User: An aspartate in an acidic loop marks this site on a heavy-metal-associated domain-containing protein from Mucilaginibacter.

The target, possibly one domain, is: MEAITNSTVEVFKTNVHTTAAAAMLVALLQKRITNSHVNFDLDDCDKVLRIEGTDVSHQLVIELLKKHGYLCELLDD

The starting 89-residue minibinder is: SKLSRKEMIEIAPKKLKEIIKEGKPEEFVERLEEVIESMESELAKQQLTKLVELLKNNDEENAKKLMRKIIYAFPEEAEEMVKALVEVV

The two are predicted to dock like this:
């Protein structure tokens, strides 16, 4: 565990539908965003991706999912 | 009974609009401050404190957006928030 001083929680809507895809993407995201906690809510109609961490880059998350064939956008505003 | 995320997403903005229309957002603020005081999660407290500030500033639109984020980001804490909201008479 690293010291966390100004962490945030970011949420995205996605089209990730399976636990296997979610588990793969969690592993990839946690590798790219060190000291993060990442999970999907696949029971949700928006298949929400939740990331807790510091300096979470929205563009990094969106592009990573896009690379693997998934849509991702910030849970609106 | 436990509120589902879907129920919270539907209920919270409607009830907030209702209590603002009835001139009662201060009662929701009071209940939120009690919930925040007893809450263990510092991240959730931080977000609910922002919500209190938005409500005090009469910023209904950003308050609704923040409540939605809280429901997804902190589902257990969001349940306490929504219970406090629906209990405003």
């Amino acid at each position: 565990m690293e010291a966390i001083t100004n962490s945030t929680v970011e949420v995205f809507k996605t089209n990730v539908h399976t636990t296997a895809a979610a588990a793969m993407l969690v592993a990839l995201l946690q590798k790219r965003i060190t000291n993060s906690h990442v999970n999907f809510d696949l029971d949700d109609c928006d298949k929400v991706l939740r990331i807790e961490g510091t300096d979470v880059s929205h563009q990094l998350v969106i592009e990573l999912l896009k690379k693997h064939g998934y849509l991702c956008e910030l849970l609106d505003d | 009974s436990k509120l589902s995320r879907k129920e919270m997403i539907e209920i919270a903005p409607k009830k907030l609009k209702e209590i603002i229309k009835e001139g009662k957002p201060e009662e929701f603020v009071e209940r939120l401050e009690e919930v925040i005081e007893s809450m263990e999660s510092e991240l959730a407290k931080q977000q609910l404190t922002k919500l209190v500030e938005l409500l005090k500033n009469n910023d209904e639109e950003n308050a609704k957006k923040l409540m939605r984020k809280i429901i997804y980001a902190f589902p257990e804490e969001a349940e306490e928030m929504v219970k406090a909201l629906v209990e405003v008479v």

How do they meet?

Expert: All structures and outcomes here are computed predictions, not measurements. That aspartate, target D44, hydrogen-bonds to Y72 on binder helix 4, which also rests against target V11, V48 and L75. Binder R5 and R68 form salt bridges, while A73 and F74 cover target V9.

User: What do I71->F/Y72->R do?

Expert: This variant is inferior to the start by the score. Binder I71 has no stable target contact and Y72 has several, but the variant cannot be placed reliably. Losing the ring may be responsible, though neither mutation is isolated.

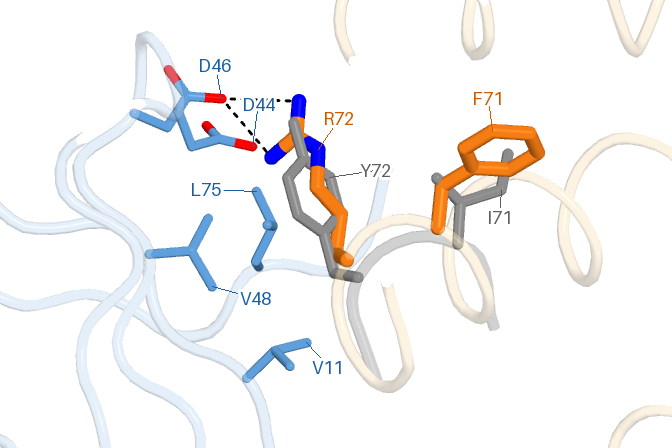
I71->F/Y72->R near target V11, D44, V48 and L75, with old side chains gray, new ones orange and target residues blue. The close-ups each come from a single predicted structure, whose polar contacts are dashed; the description keeps to bonds found in a majority of the models.

User: And R5->I/K65->D?

Expert: By the score, the pair is inferior, so the start stays. Binder R5 pairs with target D41, and K65 grazes target D77. The new pose is uncertain, but losing positive charge plausibly suits this acidic surface poorly.

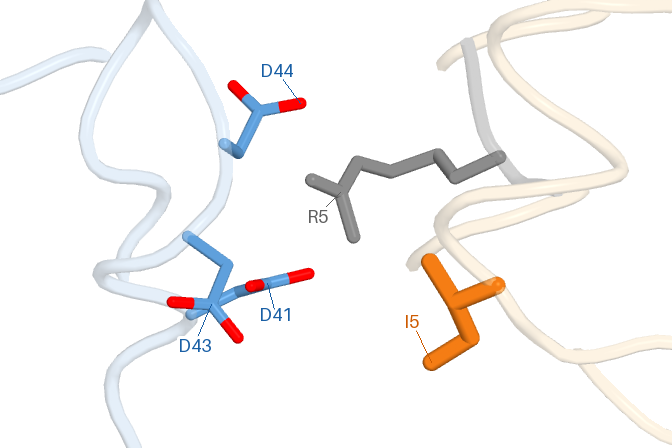
R5->I beside target D41, D43 and D44.

User: What about K2->N/Y72->H?

Expert: It is superior by the score and becomes the running best. Binder position 2 makes no lasting contact either way. H72 keeps the hydrogen bond to target D44 and the packing against V48 and L75, but leaves V11, while binder L43 gains target T8. The smaller ring may fit better, though the mutations' effects cannot be separated.

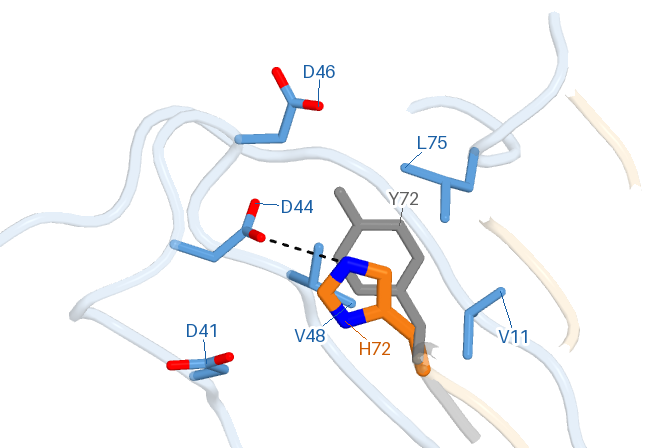
Y72->H among target V11, D44, V48 and L75.

User: How does A73->I fare?

Expert: It is far inferior by the score and is dropped. Binder A73 lies against the target's strands, its backbone hydrogen-bonded to target R50. Isoleucine yields no dependable pose, suggesting too little room for a branched side chain.

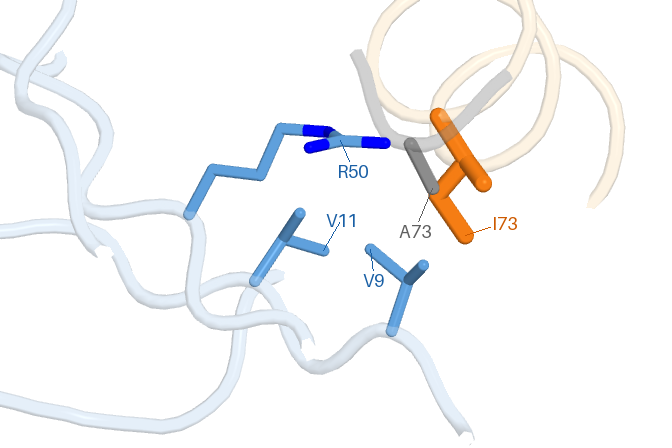
A73->I beside target V9, V11 and R50.

User: And L43->A, on helix 3?

Expert: The two designs are about level by the score, so leucine stays. It rests on target S7 and T8, whereas alanine only brushes S7. That packing seems to contribute little.

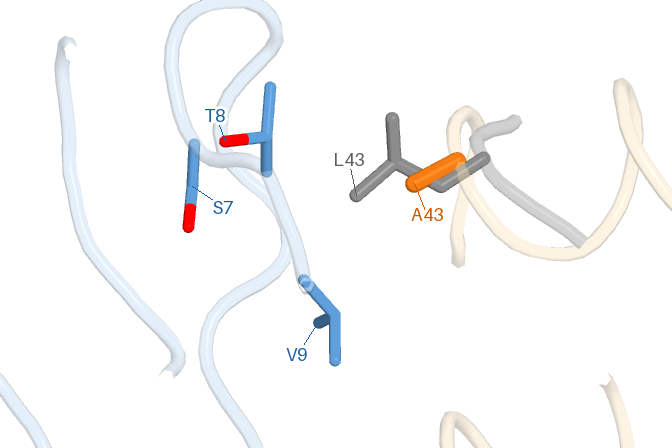
L43->A beside target S7, T8 and V9.

User: What happens with L54->R?

Expert: This variant is far superior by the score and is carried forward. Leucine on helix 3 has no regular target partner, but arginine hydrogen-bonds to the backbone of target D77. Binder K65 gains a salt bridge to target D76, and both K65 and K69 settle against D77. The long, positive side chain probably helps secure the target's acidic tail.

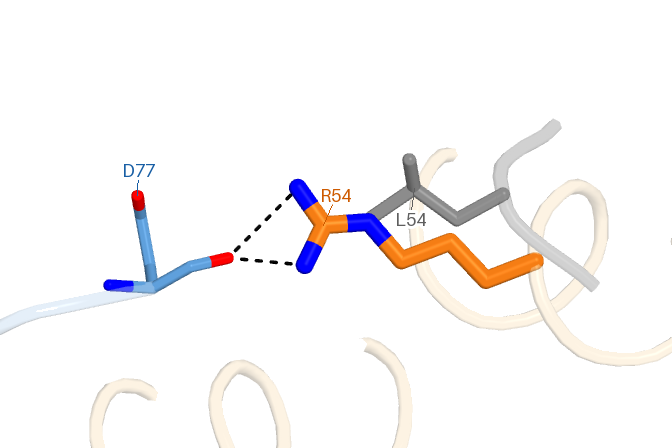
L54->R beside target D77.

User: And E79->Q, on helix 5?

Expert: By the score it is far inferior, so glutamate remains. Neither residue holds onto the target, yet binder R54 loses its bond to target D77 and K65 its bridge to D76, which binder K69 now touches. Direct contacts do not explain this shift.

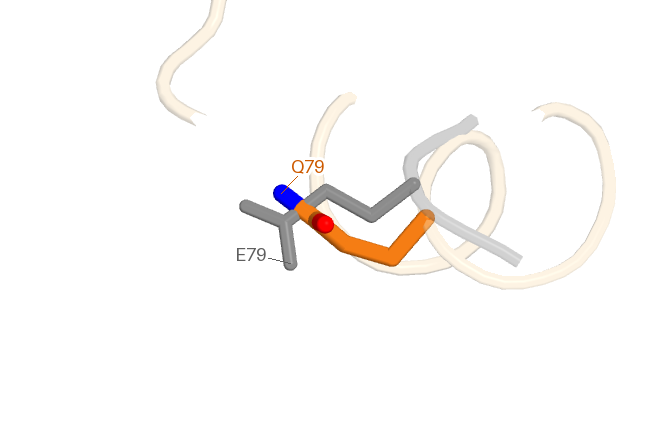
E79->Q, with no target residue close enough to draw.

User: What does H72->E do?

Expert: It comes out far inferior by the score and is discarded. Glutamate still touches target V48, but loses histidine's hydrogen bond to D44 and contact with L75. Its negative charge sits near target D41 and D44, where repulsion is likely.

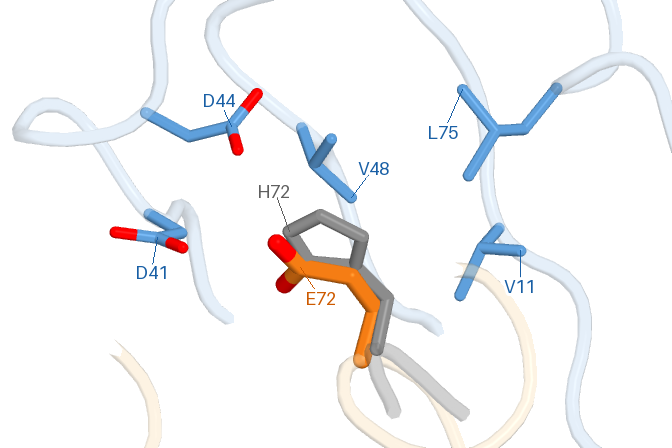
H72->E among target D41, D44, V48 and L75.

User: How about I9->K?

Expert: Superior by the score, it becomes the running best. Isoleucine on helix 1 makes no sustained target contact, while lysine forms a salt bridge with target D44, apparently complementing the acidic loop. Binder L43 also picks up contact with target S7.

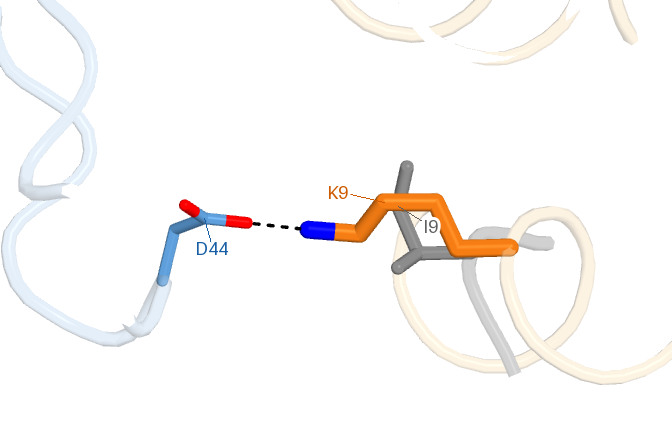
I9->K beside target D44.

User: And L66->H, on helix 4?

Expert: That mutation is far inferior by the score and is not kept. Leucine only skims target D77, and histidine has no steady partner. Binder R54 and K65 also lose links to target D76 and D77, so leucine may help position its neighbors.

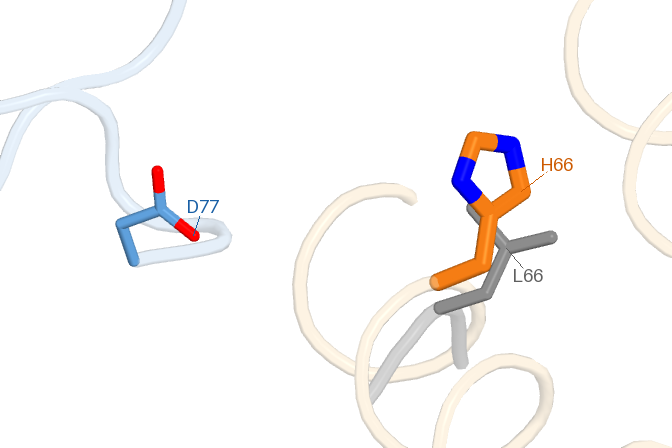
L66->H near target D77.

User: What comes of L43->Q?

Expert: The variant is superior by the score, and glutamine is retained. Packing moves from target S7 and T8 to T8 and V9, with a new hydrogen bond to the V9 backbone. Binder A73 also gains target V11. The amide probably satisfies an exposed backbone group on the strand, which leucine cannot do.

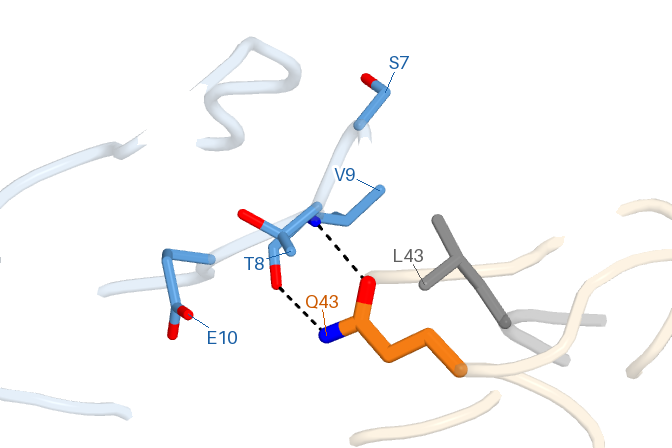
L43->Q along target S7, T8, V9 and E10.

User: And Q43->M/F74->R?

Expert: Together they are far inferior by the score, and both are dropped. Methionine loses glutamine's strand contacts, while arginine merely grazes target S7 and V9, replacing a loop phenylalanine seated on V9. Binder R54, K65 and K69 lose polar links to the tail too. Either mutation could be responsible.

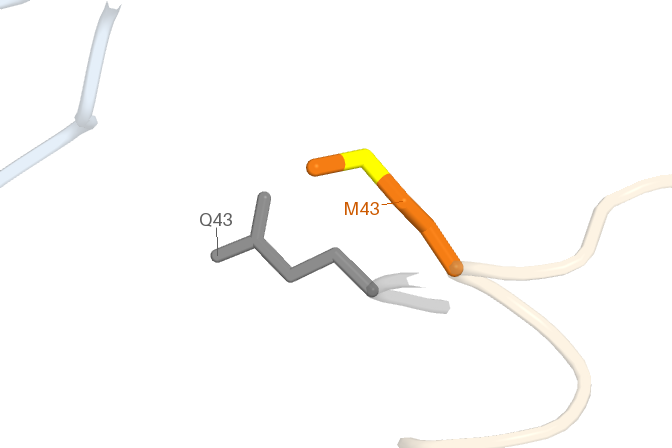
Q43->M, with the old binder laid onto the new pose and no target residue close enough to draw.

User: What about K24->Q/H72->R?

Expert: By the score, this is far inferior to the running best, which stands. Binder loop position 24 has no stable contact either way. R72 bridges to target D44 and D46 but leaves L75, and binder R68 loses its bridge to D44. The arginines may compete, though this pair cannot establish that.

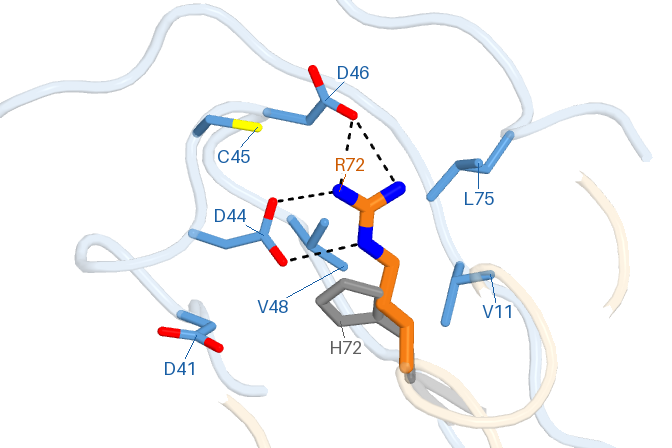
H72->R among target D44, D46, V48 and L75.

User: And Q43->H?

Expert: It is roughly equal by the score, so glutamine stays. Histidine likewise lies against target T8 and V9 and bonds to the V9 backbone, suggesting that either polar side chain can do this job.

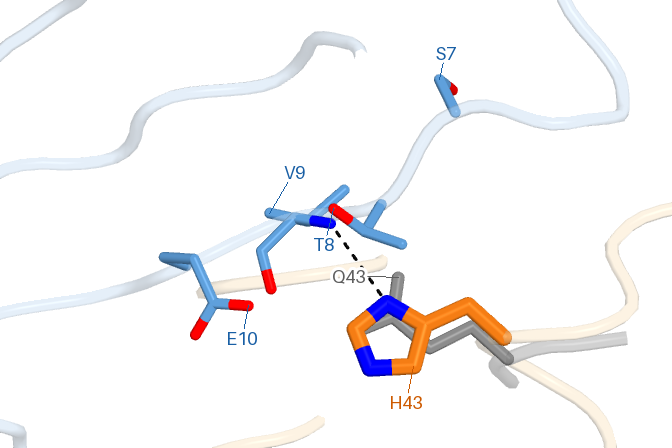
Q43->H along target S7, T8, V9 and E10.

User: What does H72->R do alone?

Expert: Alone it is far inferior by the score, and histidine remains. Arginine keeps the packing against target V48 and L75 and forms salt bridges with D44 and D46, but binder R68 loses its bridges to both. The new charge seems to displace a neighbor from the same partners.

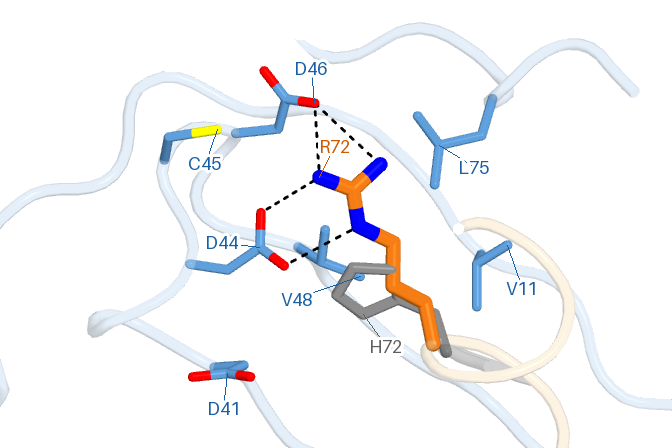
H72->R beside target D44, D46, V48 and L75.

User: And N62->F/L66->V?

Expert: This helix 4 pair is far inferior by the score and is set aside. Both original residues lightly touch target D77, and neither replacement does so consistently. The hydrogen bond to target V9 passes from binder Q43 to Q47, while binder K65 and A73 lose packing on target D77 and V11, respectively. The interface may shift, but neither mutation can be singled out.

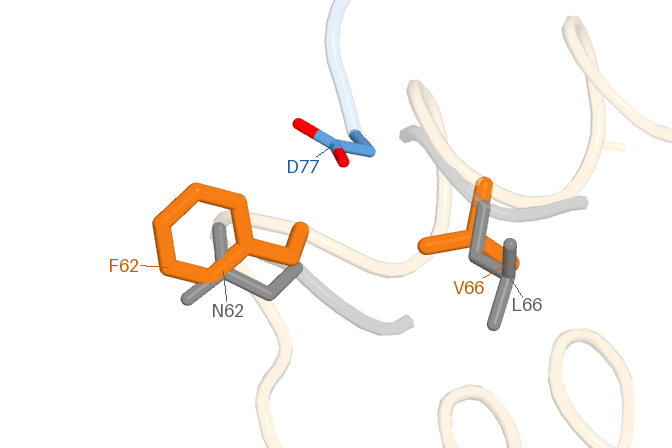
N62->F/L66->V near target D77.

User: Which design is best overall?

Expert: It carries K2->N/I9->K/L43->Q/L54->R/Y72->H, is far superior to the start by the score, and has a confidently predicted interface.

Its sequence is: SNLSRKEMKEIAPKKLKEIIKEGKPEEFVERLEEVIESMESEQAKQQLTKLVERLKNNDEENAKKLMRKIIHAFPEEAEEMVKALVEVV

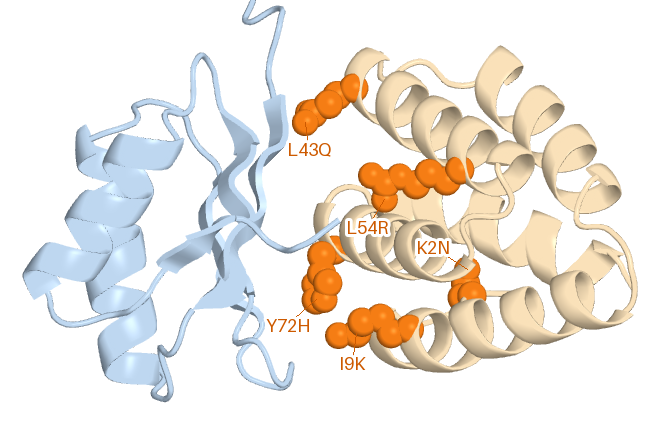
The whole final complex, with the target pale blue, the binder pale orange and side chains that differ from the start as orange spheres.

User: What does this target want from a binder?

Expert: The predictions favor well-placed positive side chains around two acidic patches. Binder R5, K9 and R68 meet the patch of target D41, D44 and D46, while binder R54, K65 and K69 hold the tail at D76 and D77. Between them, histidine does best of the residues tried at binder position 72, bonding to target D44 while touching V48 and L75. Along the target's strands, the favored design has a small alanine at 73, phenylalanine at 74 and a hydrogen-bonding glutamine at 43, where histidine does about as well.

The predictions disfavor glutamate or arginine at binder position 72 and bulk at 73. They also argue for keeping binder L66 and E79, whose replacement can disturb the modelled interface despite their having little or no direct contact.